Researcher: The target is a virulence protein from Rhizobiaceae, with this sequence: MTAEVSPPQVSQADTSSRRKSAEKKSRKAAPDIGRPIAKRQKQQVIGKRSEEGKIQVFLSAALPARGISKSFERLCRQYAPAKSLQMILRRALDDYEVLLENGDLDNLPETYTEAVAPEVCGIIQTSRIMPLRLIERARAHFDPLGFESDRAFGRKLASAALAIFFEIQAQHQ

The starting design is a 65-residue minibinder: SPAYLASLPPELRRIVKRNLRRVREEGTSEERMEFVYFYFGPDIADRVRSDAEFDAFAERELAAD

Backbone model:
Amino acid sequence: MTAEVSPPQVSQADTSSRRKSAEKKSRKAAPDIGRPIAKRQKQQVIGKRSEEGKIQVFLSAALPARGISKSFERLCRQYAPAKSLQMILRRALDDYEVLLENGDLDNLPETYTEAVAPEVCGIIQTSRIMPLRLIERARAHFDPLGFESDRAFGRKLASAALAIFFEIQAQHQ
Amino acid sequence: SPAYLASLPPELRRIVKRNLRRVREEGTSEERMEFVYFYFGPDIADRVRSDAEFDAFAERELAAD
């Protein structure tokens, strides 16, 4: 058993850190970042269009119930549960961005079963720089009336990304 | 053996197929193995350990429409 298949290793200890320019995956912005004024008008200037309107999103997610995912449980044999979920969440969000690019979020799961026992429950927190246009699409889906705080929105976004990931795995268990 | 993606709801199947195509065409060997591990789980990943095995796996899964 010598294949070099390993879990992705993500060493992100920087939550609540200010600017996080740690990822290099999106090197080109899509042309449809031409939303200069969101209807929330909380922001005036996002900088130049060449930065393509990326923003930092603060995310949180609850540790999942036991048995929800073989990948999560295998990672937990090597890493703390919080780190294991962060590793999965990073992948889940990469995939969720592709989903947002393609536009149809209806009929997809948005929540998953959370751990409830005090000794295993918990919340992770992290942040991620994402294209504004995708965040606006996610906002239109999760918070069409604009009432949710940035924190509540980030919780919903992370939960939906993880829910999709766990649903895919459930079909293979 | 039937393709694992055939059991997914269509919306999820489209997501995974699109990502599978991308990682097959643009990913490194490590990214491909990581993809199998996280999307299909460690048991399937144990059977997909080389680029040749990944290509056979991907061919089967992408053809399952």

How does it sit on the target?

Modeller: It has no reliably predicted placement. Every structure and binding outcome we discuss is computed, not measured.

Researcher: What does Phe35Met/Tyr39Phe do, in the binder's second helix?

Modeller: Predicted affinity decreases. Position 35 trades a ring for a flexible chain, and position 39 loses its hydroxyl. Neither this design nor its parent, the best so far, docks convincingly, so contacts cannot explain the decline.

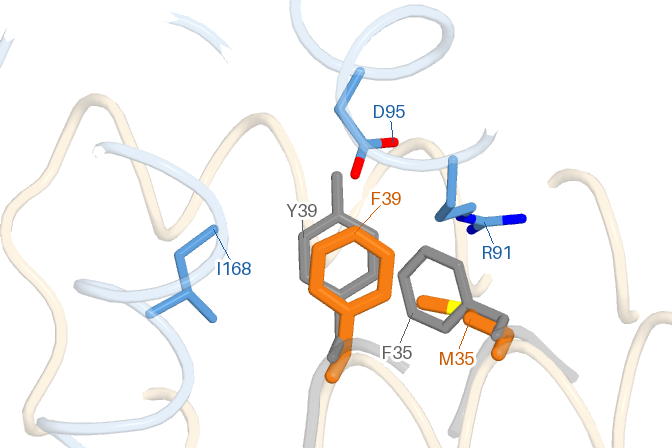
Phe35Met/Tyr39Phe, with old side chains in gray, new ones in orange, and target Arg91, Asp95 and Ile168 in blue. The close-ups each come from a single predicted structure, whose polar contacts are dashed; some don't hold up in repeat predictions, and the text doesn't count them.

Researcher: And Leu12Phe/Tyr39Val?

Modeller: That is a poorer predicted binder than the start. It enlarges a side chain in the first helix and removes a ring from the second. The placement stays uncertain, and I cannot separate the two effects.

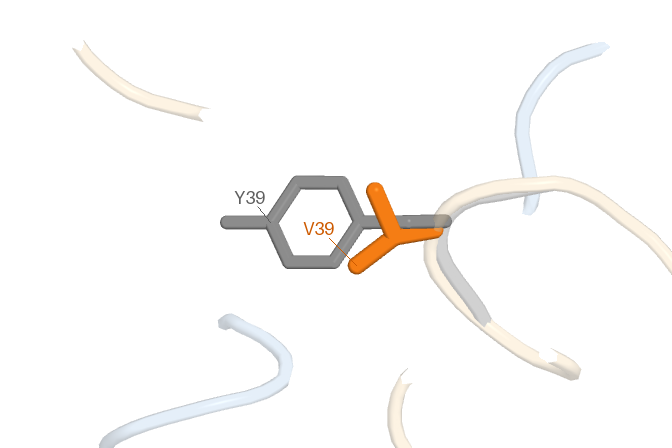
Tyr39Val, with the old binder laid onto the new pose and no target residue near enough to draw.

Researcher: What about Tyr4Val, in the binder's opening loop?

Modeller: Predicted affinity is about the same. A small branched side chain replaces the aromatic one, and the binder still finds no clear seat.

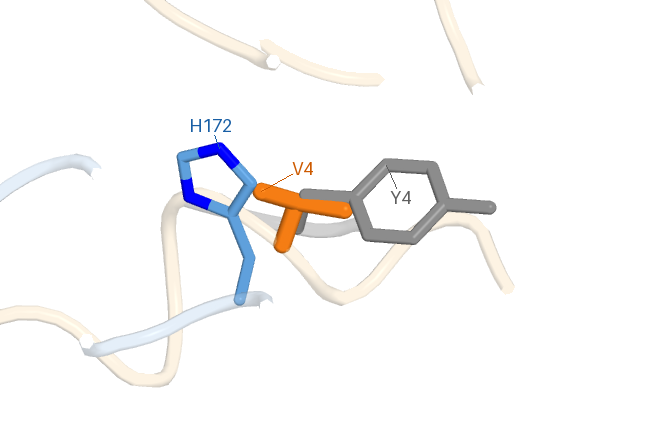
Tyr4Val near target His172, with the old binder overlaid on the new pose.

Researcher: Leu8Val, in the same loop?

Modeller: It is expected to make little difference. Valine keeps the position hydrophobic with one carbon fewer, and the docking remains unresolved.

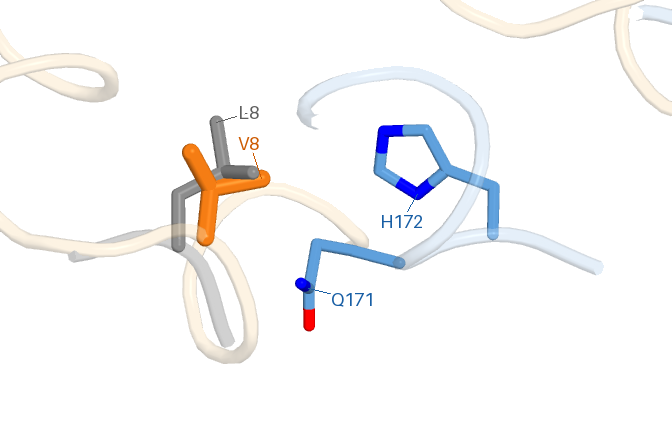
Leu8Val near target Gln171 and His172, with the old binder overlaid on the new pose.

Researcher: How does Phe40Leu fare?

Modeller: Predicted binding is essentially unchanged. The leucine, in the second helix, makes no consistent contact with the target.

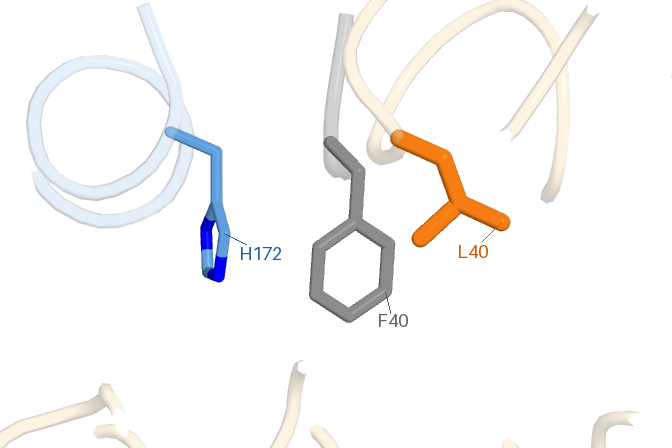
Phe40Leu, shown with target His172.

Researcher: And Asp43Ile, in the third helix?

Modeller: It is expected neither to help nor to hurt. Exchanging a negative charge for a hydrophobic group leaves the placement uncertain. The starting design remains the parent.

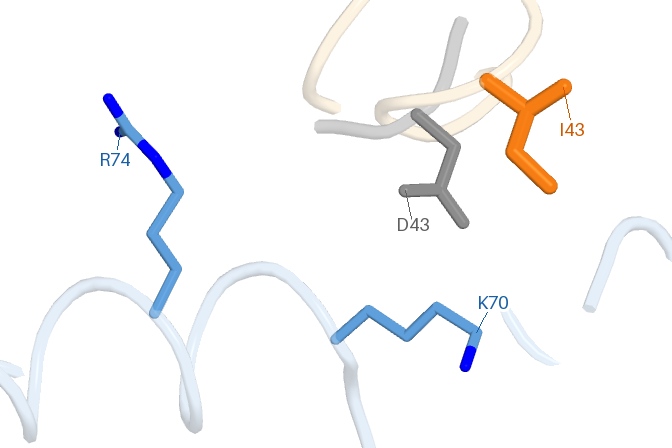
Asp43Ile, shown with target Lys70 and Arg74.

Researcher: What happens with Arg22Glu/Met33Glu?

Modeller: Predicted affinity increases, and this becomes the parent. The binder now has a defined pose, yet neither glutamate, in the first and second helices respectively, steadily touches the target. The added negative charge might suit the site's basic residues or favor the binder's fold, but direct contacts do not explain the gain.

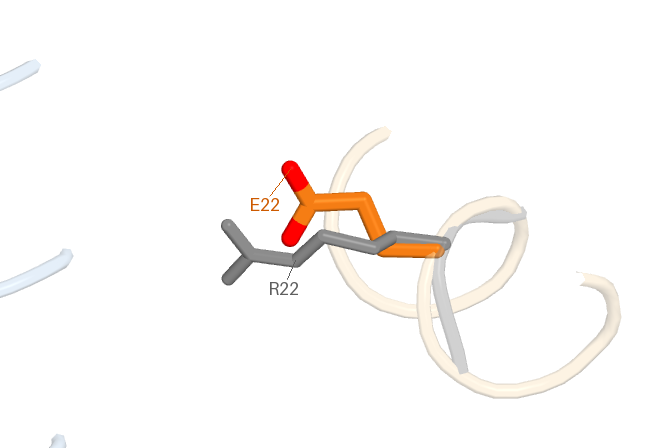
Arg22Glu, with the old binder laid onto the new pose and no target residue close enough to show.

Researcher: On that parent, what does Tyr4Trp/Phe40Val do?

Modeller: It is expected to be a much weaker binder. In the parent, Tyr4 and Phe40 both rest against target His172, and Phe40 also makes a backbone hydrogen bond to it. With a larger ring at 4 and none at 40, the defined pose disappears. Disturbed packing around the histidine is plausible, though either change could be responsible.

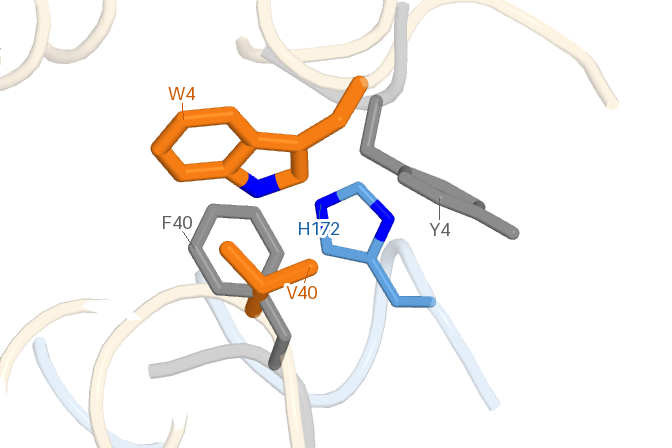
Tyr4Trp/Phe40Val, shown with target His172.

Researcher: What about Ile15Leu/Phe38Leu?

Modeller: Predicted affinity increases greatly, and both changes are carried forward. Binder Leu15, in the first helix, lies against target Asp95, Val98 and Leu99, as the isoleucine does. In the second helix, Phe38 contacts target Leu75, Met87, Ile88 and Arg91, whereas Leu38 meets target Phe165, keeping the backbone hydrogen bond to Gln169.

The pose shifts, bringing binder Arg18 against target Val98 and binder Tyr39 against target Arg91, while binder Glu34 loses its salt bridge to that arginine. The leucines may let the helices seat more comfortably, but neither can take the credit alone.

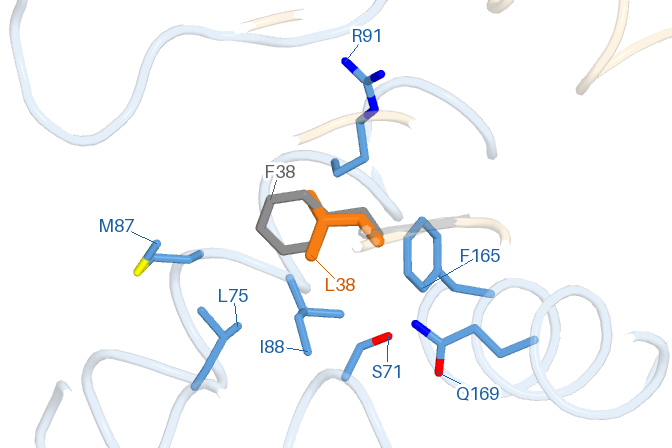
Phe38Leu among target Ser71, Leu75, Met87, Ile88, Arg91, Phe165 and Gln169.

Researcher: How does Ser7Phe/Tyr39Phe compare with that parent?

Modeller: It is a far poorer predicted binder. Loop position 7 only grazes the target with either side chain. Binder Tyr39, however, hydrogen-bonds to target Arg91 and Asp95. Phenylalanine keeps the packing against those two and Phe165, and adds target Ile168, but loses the bonds. The binder also moves, bringing its Leu12 against target Glu167. I suspect the missing hydroxyl matters beside these charged groups, although the loop change may contribute.

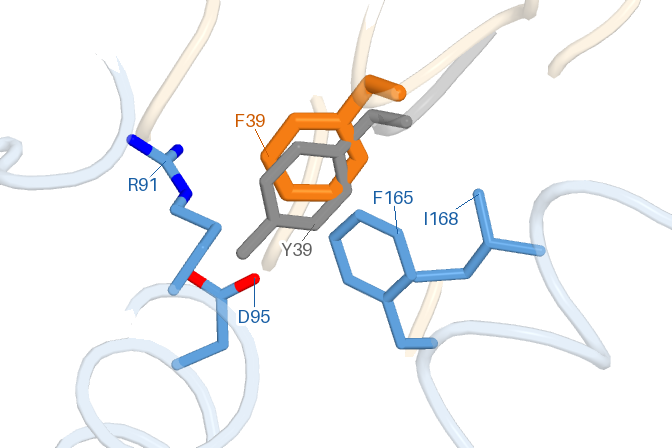
Tyr39Phe, shown with target Arg91, Asp95, Phe165 and Ile168.

Researcher: And Leu12Ile alone?

Modeller: Predicted affinity decreases sharply. Binder Leu12 sits against target Leu108 and Ile168. Isoleucine keeps both and adds Ile164, but the pose shifts and binder Leu38 loses target Phe165. Isoleucine branches closer to the backbone, so this hydrophobic patch seems sensitive to shape even when size is unchanged.

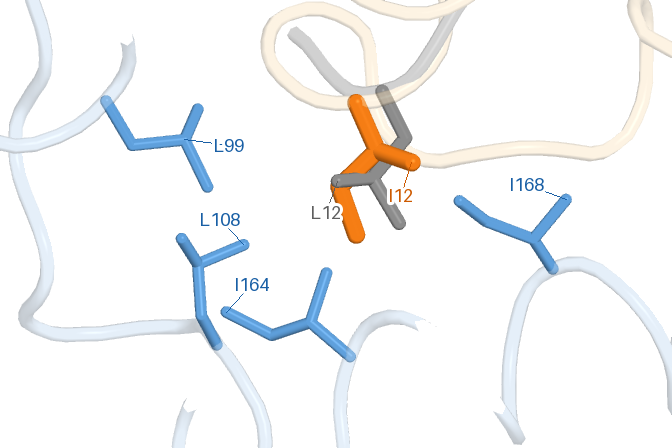
Leu12Ile, shown with target Leu99, Leu108, Ile164 and Ile168.

Researcher: What does Leu15Asn do?

Modeller: It is expected to hurt badly. Leucine covers target Asp95, Val98 and Leu99, while the asparagine design has no dependable placement. A polar amide is probably a poor partner for the two hydrophobic side chains, and it is also less favorable in a helix.

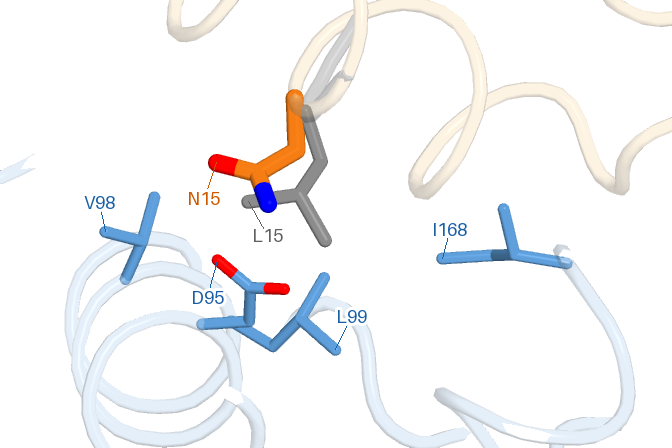
Leu15Asn laid onto the parent's pose, with target Asp95, Val98, Leu99 and Ile168.

Researcher: What about Tyr37Leu, in the second helix?

Modeller: This design is expected to be a stronger binder and becomes the parent. Tyrosine lies against target Ser71, Arg74 and Leu75, and hydrogen-bonds to the Leu75 backbone. Leucine retains only the Arg74 packing and a backbone hydrogen bond to Ser71.

Elsewhere, binder Leu12 reaches target Leu99, and binder Asp46 forms a salt bridge with target Arg74, while the bridge from binder Asp43 to target Lys70 is lost. The smaller side chain may allow a better fit around it.

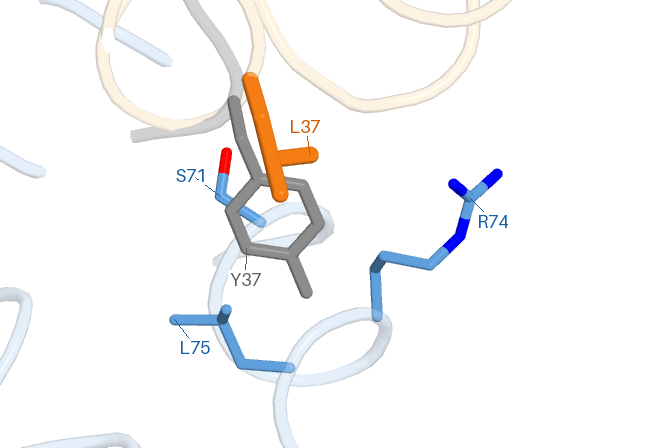
Tyr37Leu, shown with target Ser71, Arg74 and Leu75.

Researcher: How does Leu8Met/Tyr39Trp fare?

Modeller: Predicted affinity decreases steeply. At position 8, methionine keeps target Ile168 but exchanges Gln171 for His172. At 39, tryptophan adds packing against target Arg91 and Ile168 but lacks tyrosine's hydrogen bond to Asp95. As the pose shifts, binder Leu12 leaves target Leu99 and binder Pro42 leaves target Arg74, although binder Asp43 regains its salt bridge. The larger ring may displace the binder, but its effect is not isolated.

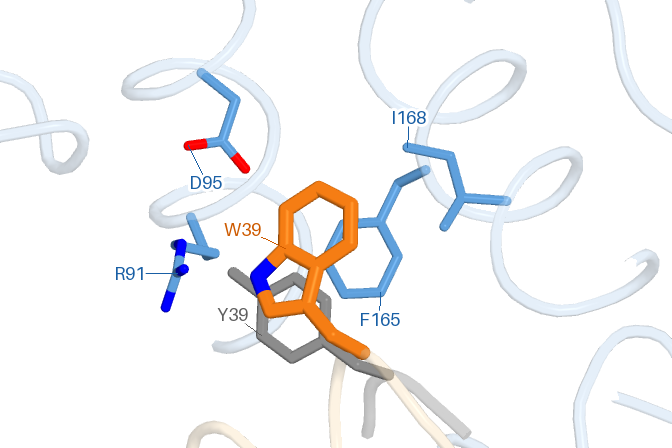
Tyr39Trp, shown with target Arg91, Asp95, Phe165 and Ile168.

Researcher: And Tyr4Thr/Arg18Trp?

Modeller: Predicted affinity holds roughly level, so the parent stays. Threonine preserves the packing against target His172 and adds a hydrogen bond to it. In the first helix, binder Arg18 only brushes target Val98, and tryptophan finds no lasting contact, so there may be little to lose there.

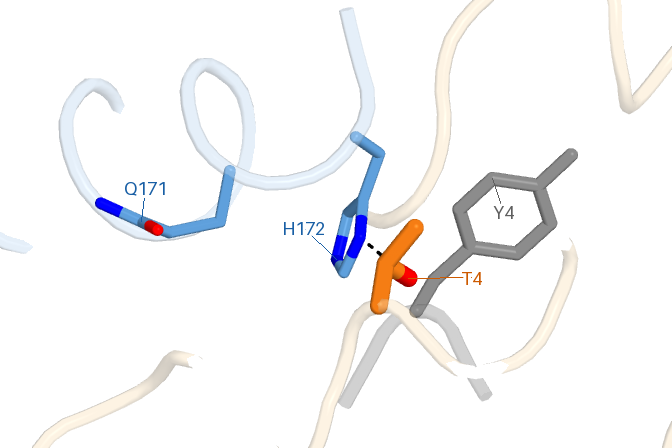
Tyr4Thr near target Gln171 and His172, with the old binder overlaid on the new pose.

Researcher: What happens with Leu12Trp/Leu38Ile?

Modeller: The pair gives a much poorer predicted binder. Tryptophan keeps target Leu99, Ile164 and Ile168 but trades Leu108 for the charged Asp95. Isoleucine keeps the contacts of binder Leu38 and adds target Leu75 and Met87.

In the shifted pose, binder Ser7 hydrogen-bonds to target His172, and binder Glu34 engages target Tyr79 and Met87. However, binder Leu8 loses target Ile168 and Gln171, and binder Leu15 loses target Leu99. The new contacts apparently fail to repay the lost packing, and either change could be the cause.

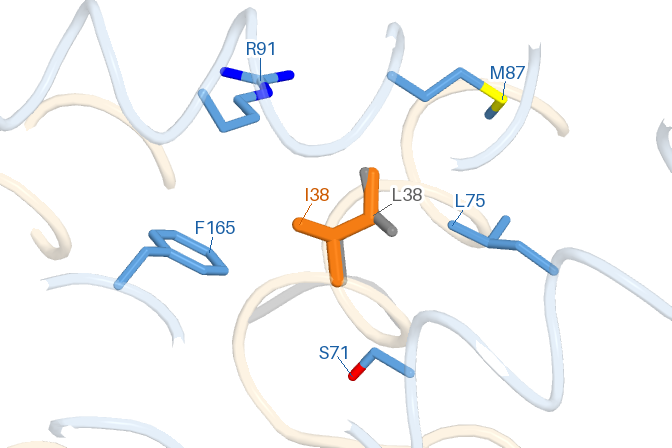
Leu38Ile with target Ser71, Leu75, Met87, Arg91 and Phe165, the old binder overlaid on the new pose.

Researcher: Which design is best overall?

Modeller: The one carrying Ile15Leu/Arg22Glu/Met33Glu/Tyr37Leu/Phe38Leu. It is a far better predicted binder than the start, with a confidently modelled interface. Its sequence is: SPAYLASLPPELRRLVKRNLREVREEGTSEEREEFVLLYFGPDIADRVRSDAEFDAFAERELAAD

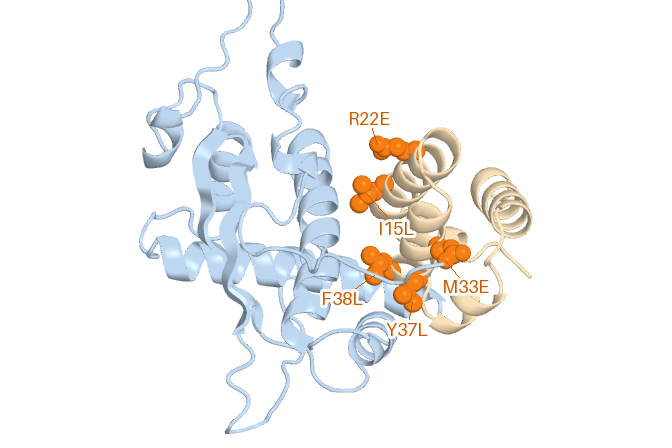
The final complex, with the target pale blue, the binder pale orange, and side chains that differ from the start as orange spheres.

Researcher: So what does this target want from a binder?

Modeller: The predictions favor leucines at binder positions 12 and 15, covering the hydrophobic surface of target Val98, Leu99, Leu108, Ile164 and Ile168, and leucine at 37 beside target Arg74. Single changes support each choice. Paired changes suggest leucine at 38 against target Phe165, and tyrosine at 39, whose hydroxyl can bond to target Asp95.

Around that core, binder Tyr4 and Phe40 contact target His172, while binder Glu34 and Asp46 form salt bridges with target Arg91 and Arg74 respectively. Glutamates at 22 and 33 are favored together, without steady contacts.

The predictions argue against isoleucine at 12 and asparagine at 15 and, less directly, against aromatic bulk at 12 or replacing Tyr39. Extra contacts at one position are not expected to guarantee stronger binding, especially when they cost packing elsewhere.